The starting design was an antibody Fv modelled against a tail assembly protein, with its heavy chain making most of the contacts.

Target sequence: MIITTKDLQPVSYCARGARRWFAEHGLDWSKFVFEGLPEEDILATGDPMAIKLVEEARRRAAEEDK

Starting design: VH: DVKLVESGGGLVKLGGSLKLSCAASGFDFREYSMSWVRQTPEKRLELVATIAQFGSFIYHPDTMKGRFTISRDNAKNTLYLQMSSLKSEDTALYYCARLIIDSEDDEDYWGQGTTLTVSS VL: DVVMTQTPLSLPVSLGDPASISCRSSQSVLNFFGEYALHWYLQKPGQSPKLLIYKASNRASGVPDKFSGSGSGTDFTLKISRVEAEDQGVYFCSQTRHAPITFGGGTKLEIK

The two are predicted to dock like this:
């Protein structure tokens, strides 16, 4: 699934901190802002913050299908 | 403090090529998208292109398609613009900029610009 | 591409009078955080553009409180409560919600 900036607020990640985290992991923050990123690109970092972000986004998407 | 210094402008014939550079300092270059913005003799501002932090996302207006290539070297803190097939309408002052685009920042930064003049 | 339309193109103003500049976008510039990604710049003669107002209504650092921004949806306004000689120049709006980012055509403010 595509993860977007709207997925940051449910996990309480601020944009400035997320941008720094993206820079540390070689991820294009601007692509995330304008288009989002595939969850695979975020999960490839192996970072617990990435897992939390993606798992919450998956839970919310499953909730909408009900 | 943040500093952006453009170089490589000059006089170029129609159909020619030129590469602009922008040396950046005073911030973590990897955290920011970077842009080239030009100002025409009529004083209009036009985005030339923007490149994301690691280069996998690049955008430009439809009017800029095909002749210009933006790139960056994060190890050298340098932004580039390769221009080719230059036309008279490309005559402008070219700014390197860290714009308030995709961040919670409350500031942006522009260089002093480098002039490109295209002549016959 | 989002078209940014500024009015007026030329704004002669008497010293000490208020001034108002309009910017309209062809699409909403509201982001998912509830902020309008609409910004105002002043470019004085011989200088680079300088940020005045960001996200529709926030003054950039060092900008006097005589400058204020407002608006919603697609219609935005920059107001100058009392124009002085140092306020002369070209004012630009820009949007950064949609790629590619785009600028308005500019408004030249000058003392008549």
């Amino acid at each position: 699934m595509i993860i977007t900036t709207k997925d940051l607020q449910p996990v309480s990640y601020c944009a400035r901190g997320a941008r720094r985290w993206f820079a540390e992991h070689g991820l294009d923050w601007s692509k995330f802002v304008f288009e989002g990123l595939p969850e695979e690109d975020i999960l490839a970092t192996g970072d617990p913050m990435a897992i939390k972000l993606v798992e919450e986004a998956r839970r919310r998407a499953a909730e909408e299908d009900k | 403090d943040v500093k952006l210094v453009e170089s490589g402008g000059g006089l170029v014939k129609l159909g020619g090529s030129l590469k602009l550079s922008c040396a950046a300092s005073g911030f973590d270059f990897r955290e920011y998208s970077m842009s080239w913005v030009r100002q025409t003799p009529e004083k209009r501002l036009e985005l030339v292109a923007t490149i994301a932090q690691f280069g996998s996302f690049i955008y430009h207006p439809d009017t800029m398609k095909g002749r210009f290539t933006i790139s960056r070297d994060n190890a050298k803190n340098t932004l580039y613009l390769q221009m080719s097939s230059l036309k008279s309408e490309d005559t402008a002052l070219y700014y390197c900029a860290r714009l308030i685009i995709d961040s919670e920042d409350d500031e942006d930064y522009w260089g002093q610009g480098t002039t490109l003049t295209v002549s016959s | 591409d989002v078209v940014m339309t500024q009015t007026p193109l030329s704004l002669p103003v008497s010293l000490g009078d208020p001034a108002s500049i309009s910017c309209r976008s062809s699409q909403s510039v509201l982001n998912f955080f509830g902020e309008y990604a609409l910004h105002w710049y002043l470019q004085k003669p011989g200088q680079s553009p300088k940020l005045l107002i960001y996200k529709a209504s926030n003054r950039a650092s060092g900008v006097p409180d005589k400058f204020s921004g407002s608006g919603s949806g697609t219609d935005f306004t920059l107001k100058i409560s009392r124009v002085e000689a140092e306020d002369q120049g070209v004012y630009f709006c820009s949007q950064t919600r949609h790629a590619p980012i785009t600028f308005g055509g500019g408004t030249k403010l000058e003392i008549k």

Numbering runs sequentially along each chain, and binder residues are marked heavy or light. CDR-H2 lay across the target's loop around Asp28 and the following helix, which carries Ser30 and Phe34. CDR-H1 and CDR-H3 met target Arg19 on another helix, while the light chain touched target Thr5 and Phe34.

All structures and effects on binding were computed, not measured, and reflect a prediction model's judgment of the interface. Each candidate was made from and compared with the best design so far, called the reference.

## Candidate 1

Heavy S33E in CDR-H1 was paired with light F33A in CDR-L1. The serine had grazed target Ser30, and the phenylalanine had rested on target Thr5. The candidate ranked higher and became the reference.

Heavy Glu33 hydrogen-bonded to target Ser30, plausibly thanks to its longer reach. Light Ala33 hardly met the target, but neighbouring light Phe32 now packed against target Thr4. Neither edit could be credited alone.

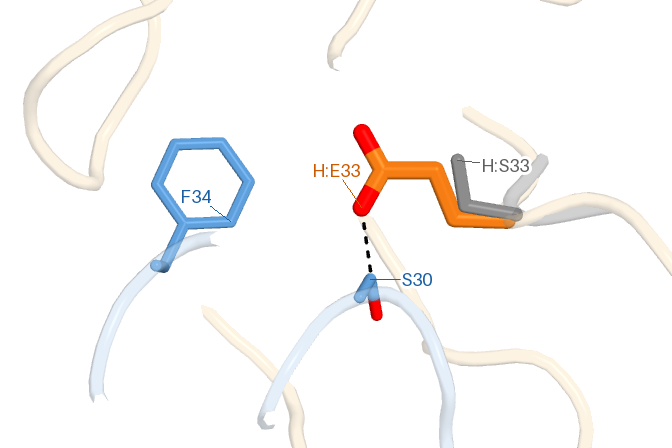
Heavy S33E beside target Ser30 and Phe34, with the old side chain gray, the new one orange and target residues blue. Only one of the repeated predictions is pictured each time, with dashes for its possible hydrogen bonds; the text counts only contacts that most of the models share.

## Candidate 2

Heavy R30G removed a CDR-H1 side chain that brushed target Ala23, while heavy D105T replaced a CDR-H3 salt bridge partner of target Arg19. The pair was predicted to be very harmful.

No reliable pose emerged. Threonine cannot supply the lost charge, a likely cost, though glycine may also have loosened CDR-H1.

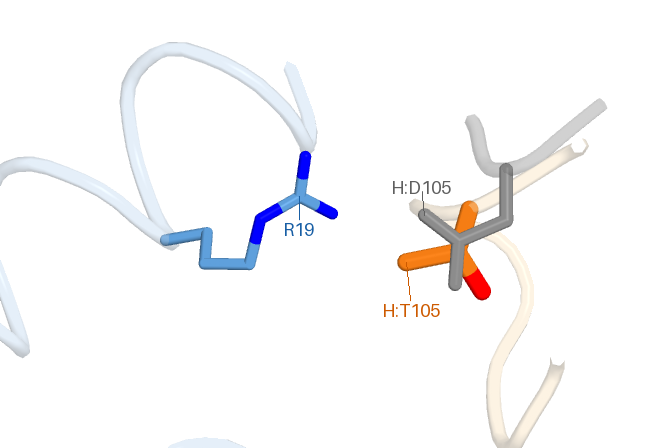
Heavy D105T near target Arg19, laid onto the reference pose.

## Candidate 3

Both heavy Q53D and heavy F57Y lay in CDR-H2. The glutamine had hydrogen-bonded to target Asp28, Trp29 and Ser30, and the phenylalanine had covered target Ser30, Lys31, Phe34 and Glu35. This candidate came out far behind in the prediction.

The model could not place it with confidence. A new carboxylate near target Asp28 might have been repelled, but the edits were not separated.

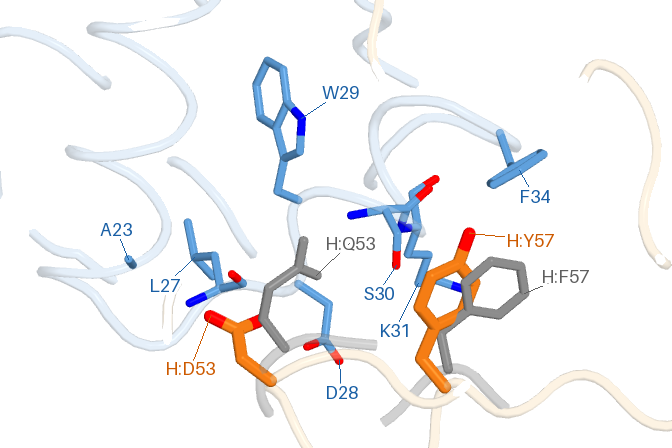
Heavy F57Y and Q53D laid onto the reference pose, near target Asp28, Trp29, Ser30 and Phe34.

## Candidate 4

Heavy F57Y returned, now with heavy A52S, at a CDR-H2 position that packed against target Asp28. Together they were predicted to improve binding, and both were carried forward.

Heavy Ser52 hydrogen-bonded to target Asp28. Heavy Tyr57 kept the ring's packing and added a hydrogen bond to target Glu35. Each new hydroxyl thus found an acidic partner, a plausible source of the gain. Tyrosine's tolerance here also cast suspicion on heavy Q53D in the previous candidate.

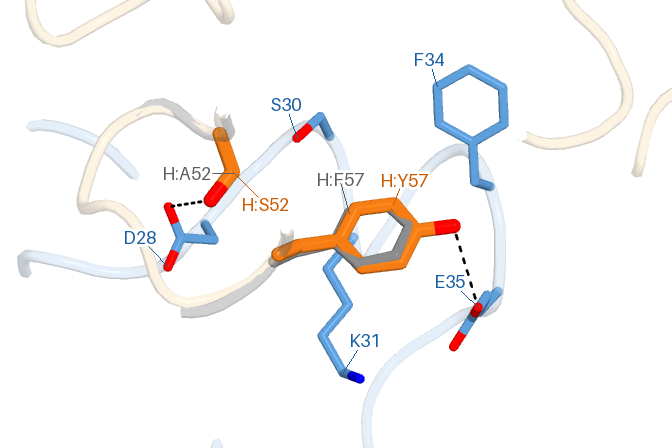
Heavy F57Y and A52S with target Asp28, Ser30, Lys31, Phe34 and Glu35.

## Candidate 5

Heavy G55L enlarged a CDR-H2 residue that skimmed target Asp28, and heavy Y59L removed a ring lying against target Phe34. The result ranked far lower.

Its pose was uncertain. The loop may have needed glycine's backbone freedom, or leucine may have been a poor substitute for aromatic packing.

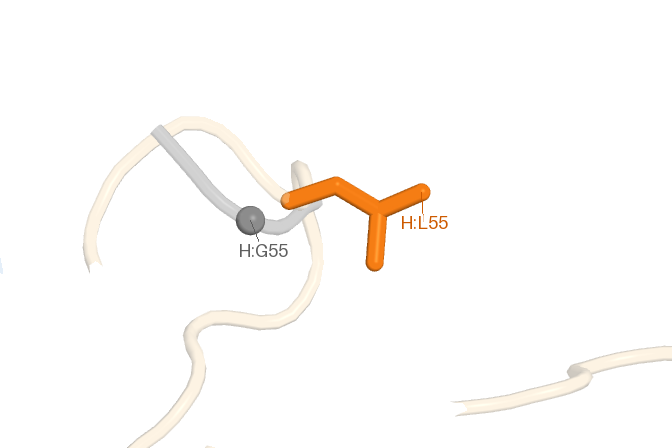
Heavy G55L laid onto the reference pose, with no target residue close enough to draw.

## Candidate 6

Heavy E31L in CDR-H1 came with heavy S103M in CDR-H3. The glutamate had packed against target Arg19 and Arg20, while the serine had only brushed target Ala15. The pair was predicted to be harmless but no help, so the reference stayed.

Heavy Leu31 still lay against both arginines, and heavy Met103 reached target Thr5 and Leu8. Heavy Asp28 gained a salt bridge to target Arg20, but heavy Gln53 lost hydrogen bonds to the target. Gains and losses may have cancelled.

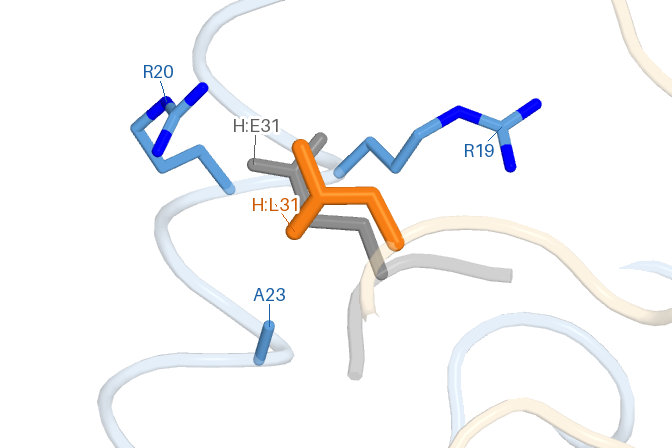
Heavy E31L beside target Arg19, Arg20 and Ala23.

## Candidate 7

Heavy Q53G, made alone, removed the side chain from a residue hydrogen-bonded to target Asp28, Trp29 and Ser30. It came out ahead in the prediction and became the reference.

Heavy Gly53 kept only the backbone hydrogen bond to target Asp28, so the contacts did not explain the gain. Perhaps glycine relieved crowding or let CDR-H2 bend more comfortably.

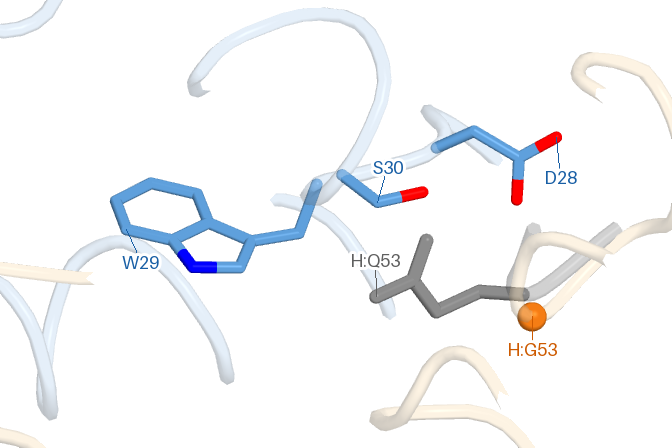
Heavy Q53G with target Asp28, Trp29 and Ser30.

## Candidate 8

Heavy Y32F took the hydroxyl off a CDR-H1 ring resting on target Arg19. Heavy G53A added a methyl where the backbone bonded to target Asp28. The combination was predicted to impair binding.

Both residues kept those contacts, but heavy Tyr57 lost its packing on target Ser30 and Phe34 and its hydrogen bond to target Glu35. Even a methyl may have shifted CDR-H2, although the missing hydroxyl could also have mattered.

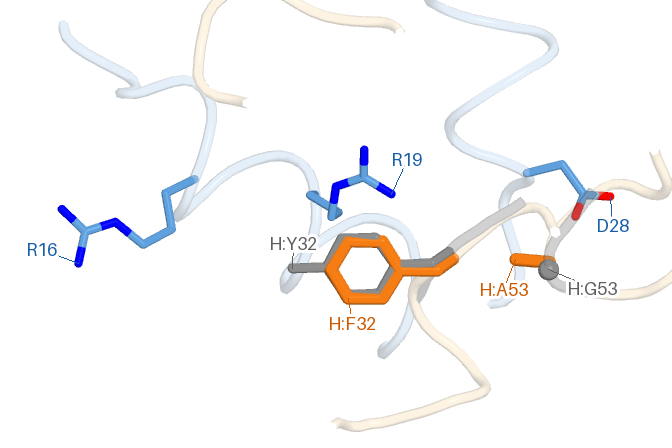
Heavy Y32F and G53A with target Arg16, Arg19 and Asp28.

## Candidate 9

Heavy S56D changed a CDR-H2 serine whose backbone and side chain both hydrogen-bonded to target Asp28. Light R97S shortened a CDR-L3 arginine bonded to the backbone of target Phe34. The candidate ranked much lower.

No dependable pose was found. Aspartate would have set negative charge against negative charge, and serine probably lacked the arginine's reach. Either could have caused the drop.

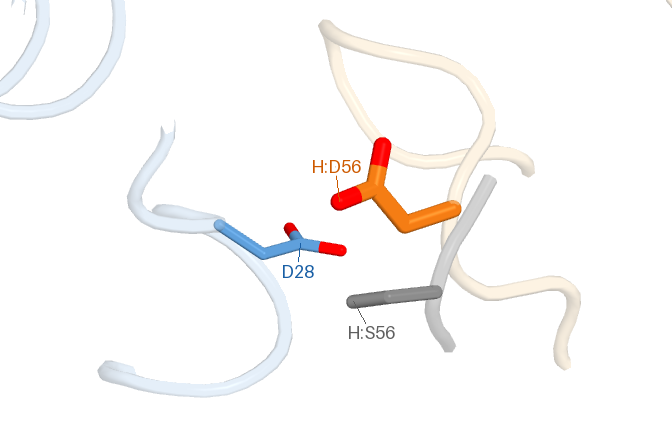
Heavy S56D beside target Asp28.

## Candidate 10

Heavy F54N replaced the CDR-H2 ring that spread over target Ala23, Gly26, Leu27 and Asp28. This single edit was predicted to be harmful.

Heavy Asn54 made only glancing contact with target Gly26 and Asp28, and the backbone hydrogen bond to the latter disappeared. A small polar amide was probably a poor cover for this largely nonpolar patch.

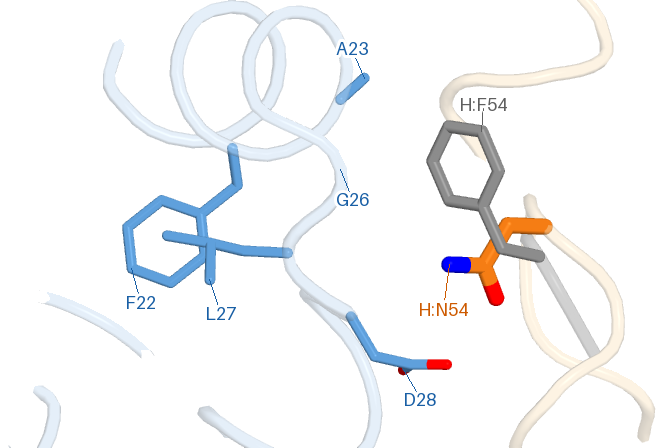
Heavy F54N with target Phe22, Ala23, Gly26, Leu27 and Asp28.

## Candidate 11

Heavy E31Q and heavy Y32T altered adjacent CDR-H1 residues. In this reference the glutamate formed a salt bridge with target Arg20, and both residues packed against target Arg19. The prediction put the pair far behind.

There was no trustworthy pose to inspect. Since uncharged leucine had been tolerated at heavy position 31, losing the ring was the likelier cause, though that comparison involved an earlier reference and another edit.

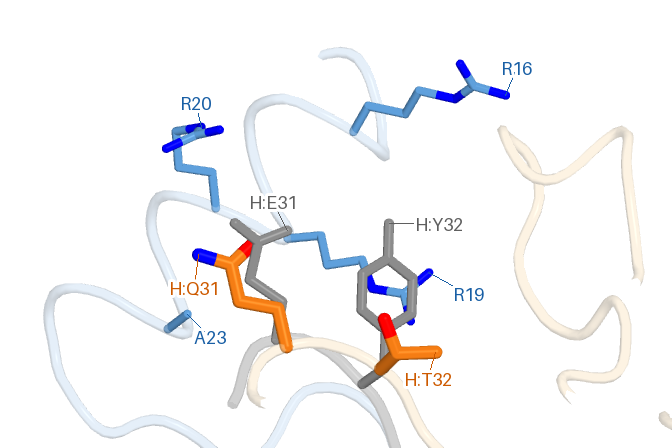
Heavy E31Q and Y32T near target Arg16, Arg19, Arg20 and Ala23.

## Candidate 12

Light F32M replaced a CDR-L1 ring touching target Thr4 and Glu35, while light R97L removed the arginine bonded to the backbone of target Phe34. These edits were predicted to impair binding severely.

The complex had no well-defined pose. Leucine's side chain cannot donate a hydrogen bond, and both replacements of light Arg97 had now accompanied large drops. That suggested the arginine mattered, though neither isolated it.

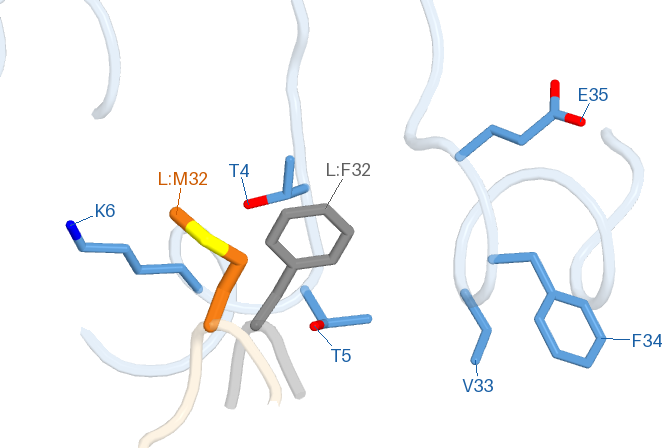
Light F32M near target Thr4, Thr5, Phe34 and Glu35.

## Candidate 13

Heavy F54L revisited the ring over the target's Ala23 to Asp28 patch, alongside light A56V at a CDR-L2 position with no lasting target contact. The candidate ranked about level with the reference, which was retained.

Heavy Leu54 packed against target Gly26 and Leu27, and light Val56 stayed clear of the target. Compared with asparagine, this suggested that hydrophobic bulk mattered more than aromaticity at heavy position 54.

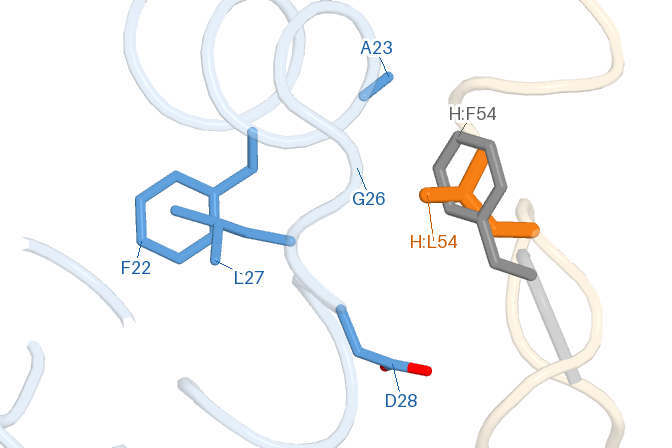
Heavy F54L with target Phe22, Ala23, Gly26, Leu27 and Asp28.

## Candidate 14

Heavy G53H put a ring on the glycine bonded to target Asp28, and light T96S trimmed a CDR-L3 residue that grazed target Phe34. The pair ranked far lower.

Heavy His53 packed against target Ala23 and hydrogen-bonded to the backbone of target Leu27 and Trp29. However, its bond to target Asp28 was gone, and heavy Phe54 left target Leu27. Light Ser96 still grazed target Phe34, so crowding by histidine seemed the likelier explanation.

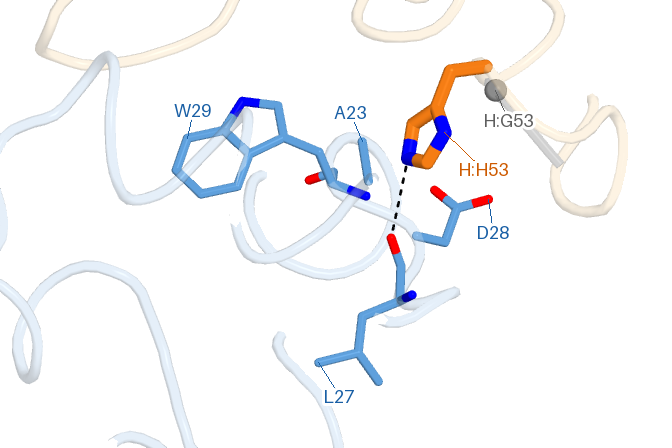
Heavy G53H with target Ala23, Leu27, Asp28 and Trp29.

## Candidate 15

Heavy I101T changed a CDR-H3 isoleucine seated against target Ser30, Val33 and Phe34. It came out behind in the prediction.

Heavy Thr101 only brushed target Val33. Although branched like isoleucine, threonine is smaller and more polar, and probably left this hydrophobic surface poorly covered.

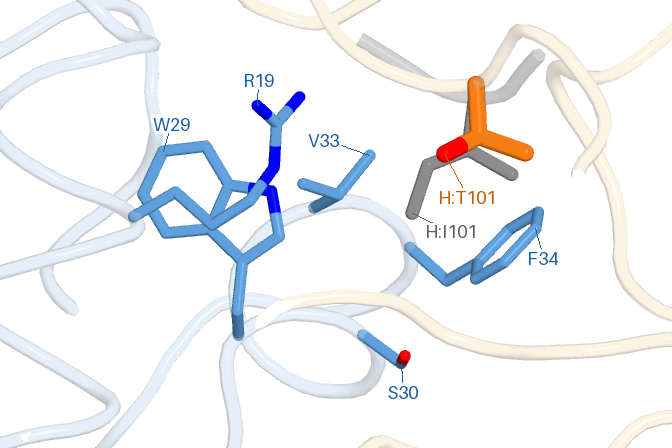
Heavy I101T with target Arg19, Trp29, Ser30, Val33 and Phe34.

## The best design and what the target favored

Candidate 7 was the best overall, ranking far higher than the start, with a confidently predicted interface. It carried heavy S33E, A52S, Q53G and F57Y, plus light F33A.

Final design: VH: DVKLVESGGGLVKLGGSLKLSCAASGFDFREYEMSWVRQTPEKRLELVATISGFGSYIYHPDTMKGRFTISRDNAKNTLYLQMSSLKSEDTALYYCARLIIDSEDDEDYWGQGTTLTVSS VL: DVVMTQTPLSLPVSLGDPASISCRSSQSVLNFAGEYALHWYLQKPGQSPKLLIYKASNRASGVPDKFSGSGSGTDFTLKISRVEAEDQGVYFCSQTRHAPITFGGGTKLEIK

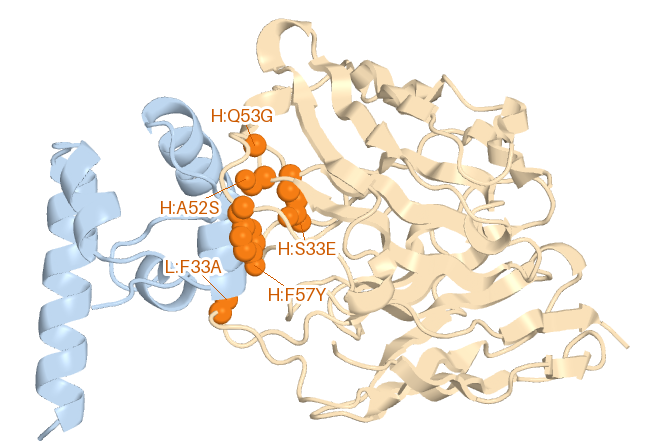
The whole final complex, with the target pale blue, the binder pale orange and side chains that differ from the start as orange spheres.

The predictions favored a CDR-H2 that surrounded target Asp28 with backbone hydrogen bonds and small hydroxyls, at heavy Ser52 and Ser56, with glycine at heavy 53. They favored hydrophobic bulk at heavy 54, over target Gly26 and Leu27, and at heavy 101, against target Val33 and Phe34. Heavy Tyr57 and Tyr59 added aromatic packing on target Phe34, with the former also bonding to target Glu35.

On less direct evidence, they favored keeping heavy Tyr32 and Asp105 against target Arg19, heavy Glu33 near target Ser30, and light Arg97 at the backbone of target Phe34. The changes to avoid, by these predictions, were small polar residues at heavy 54 or 101 and, judging partly from paired edits, any side chain at heavy 53 or new negative charge beside target Asp28.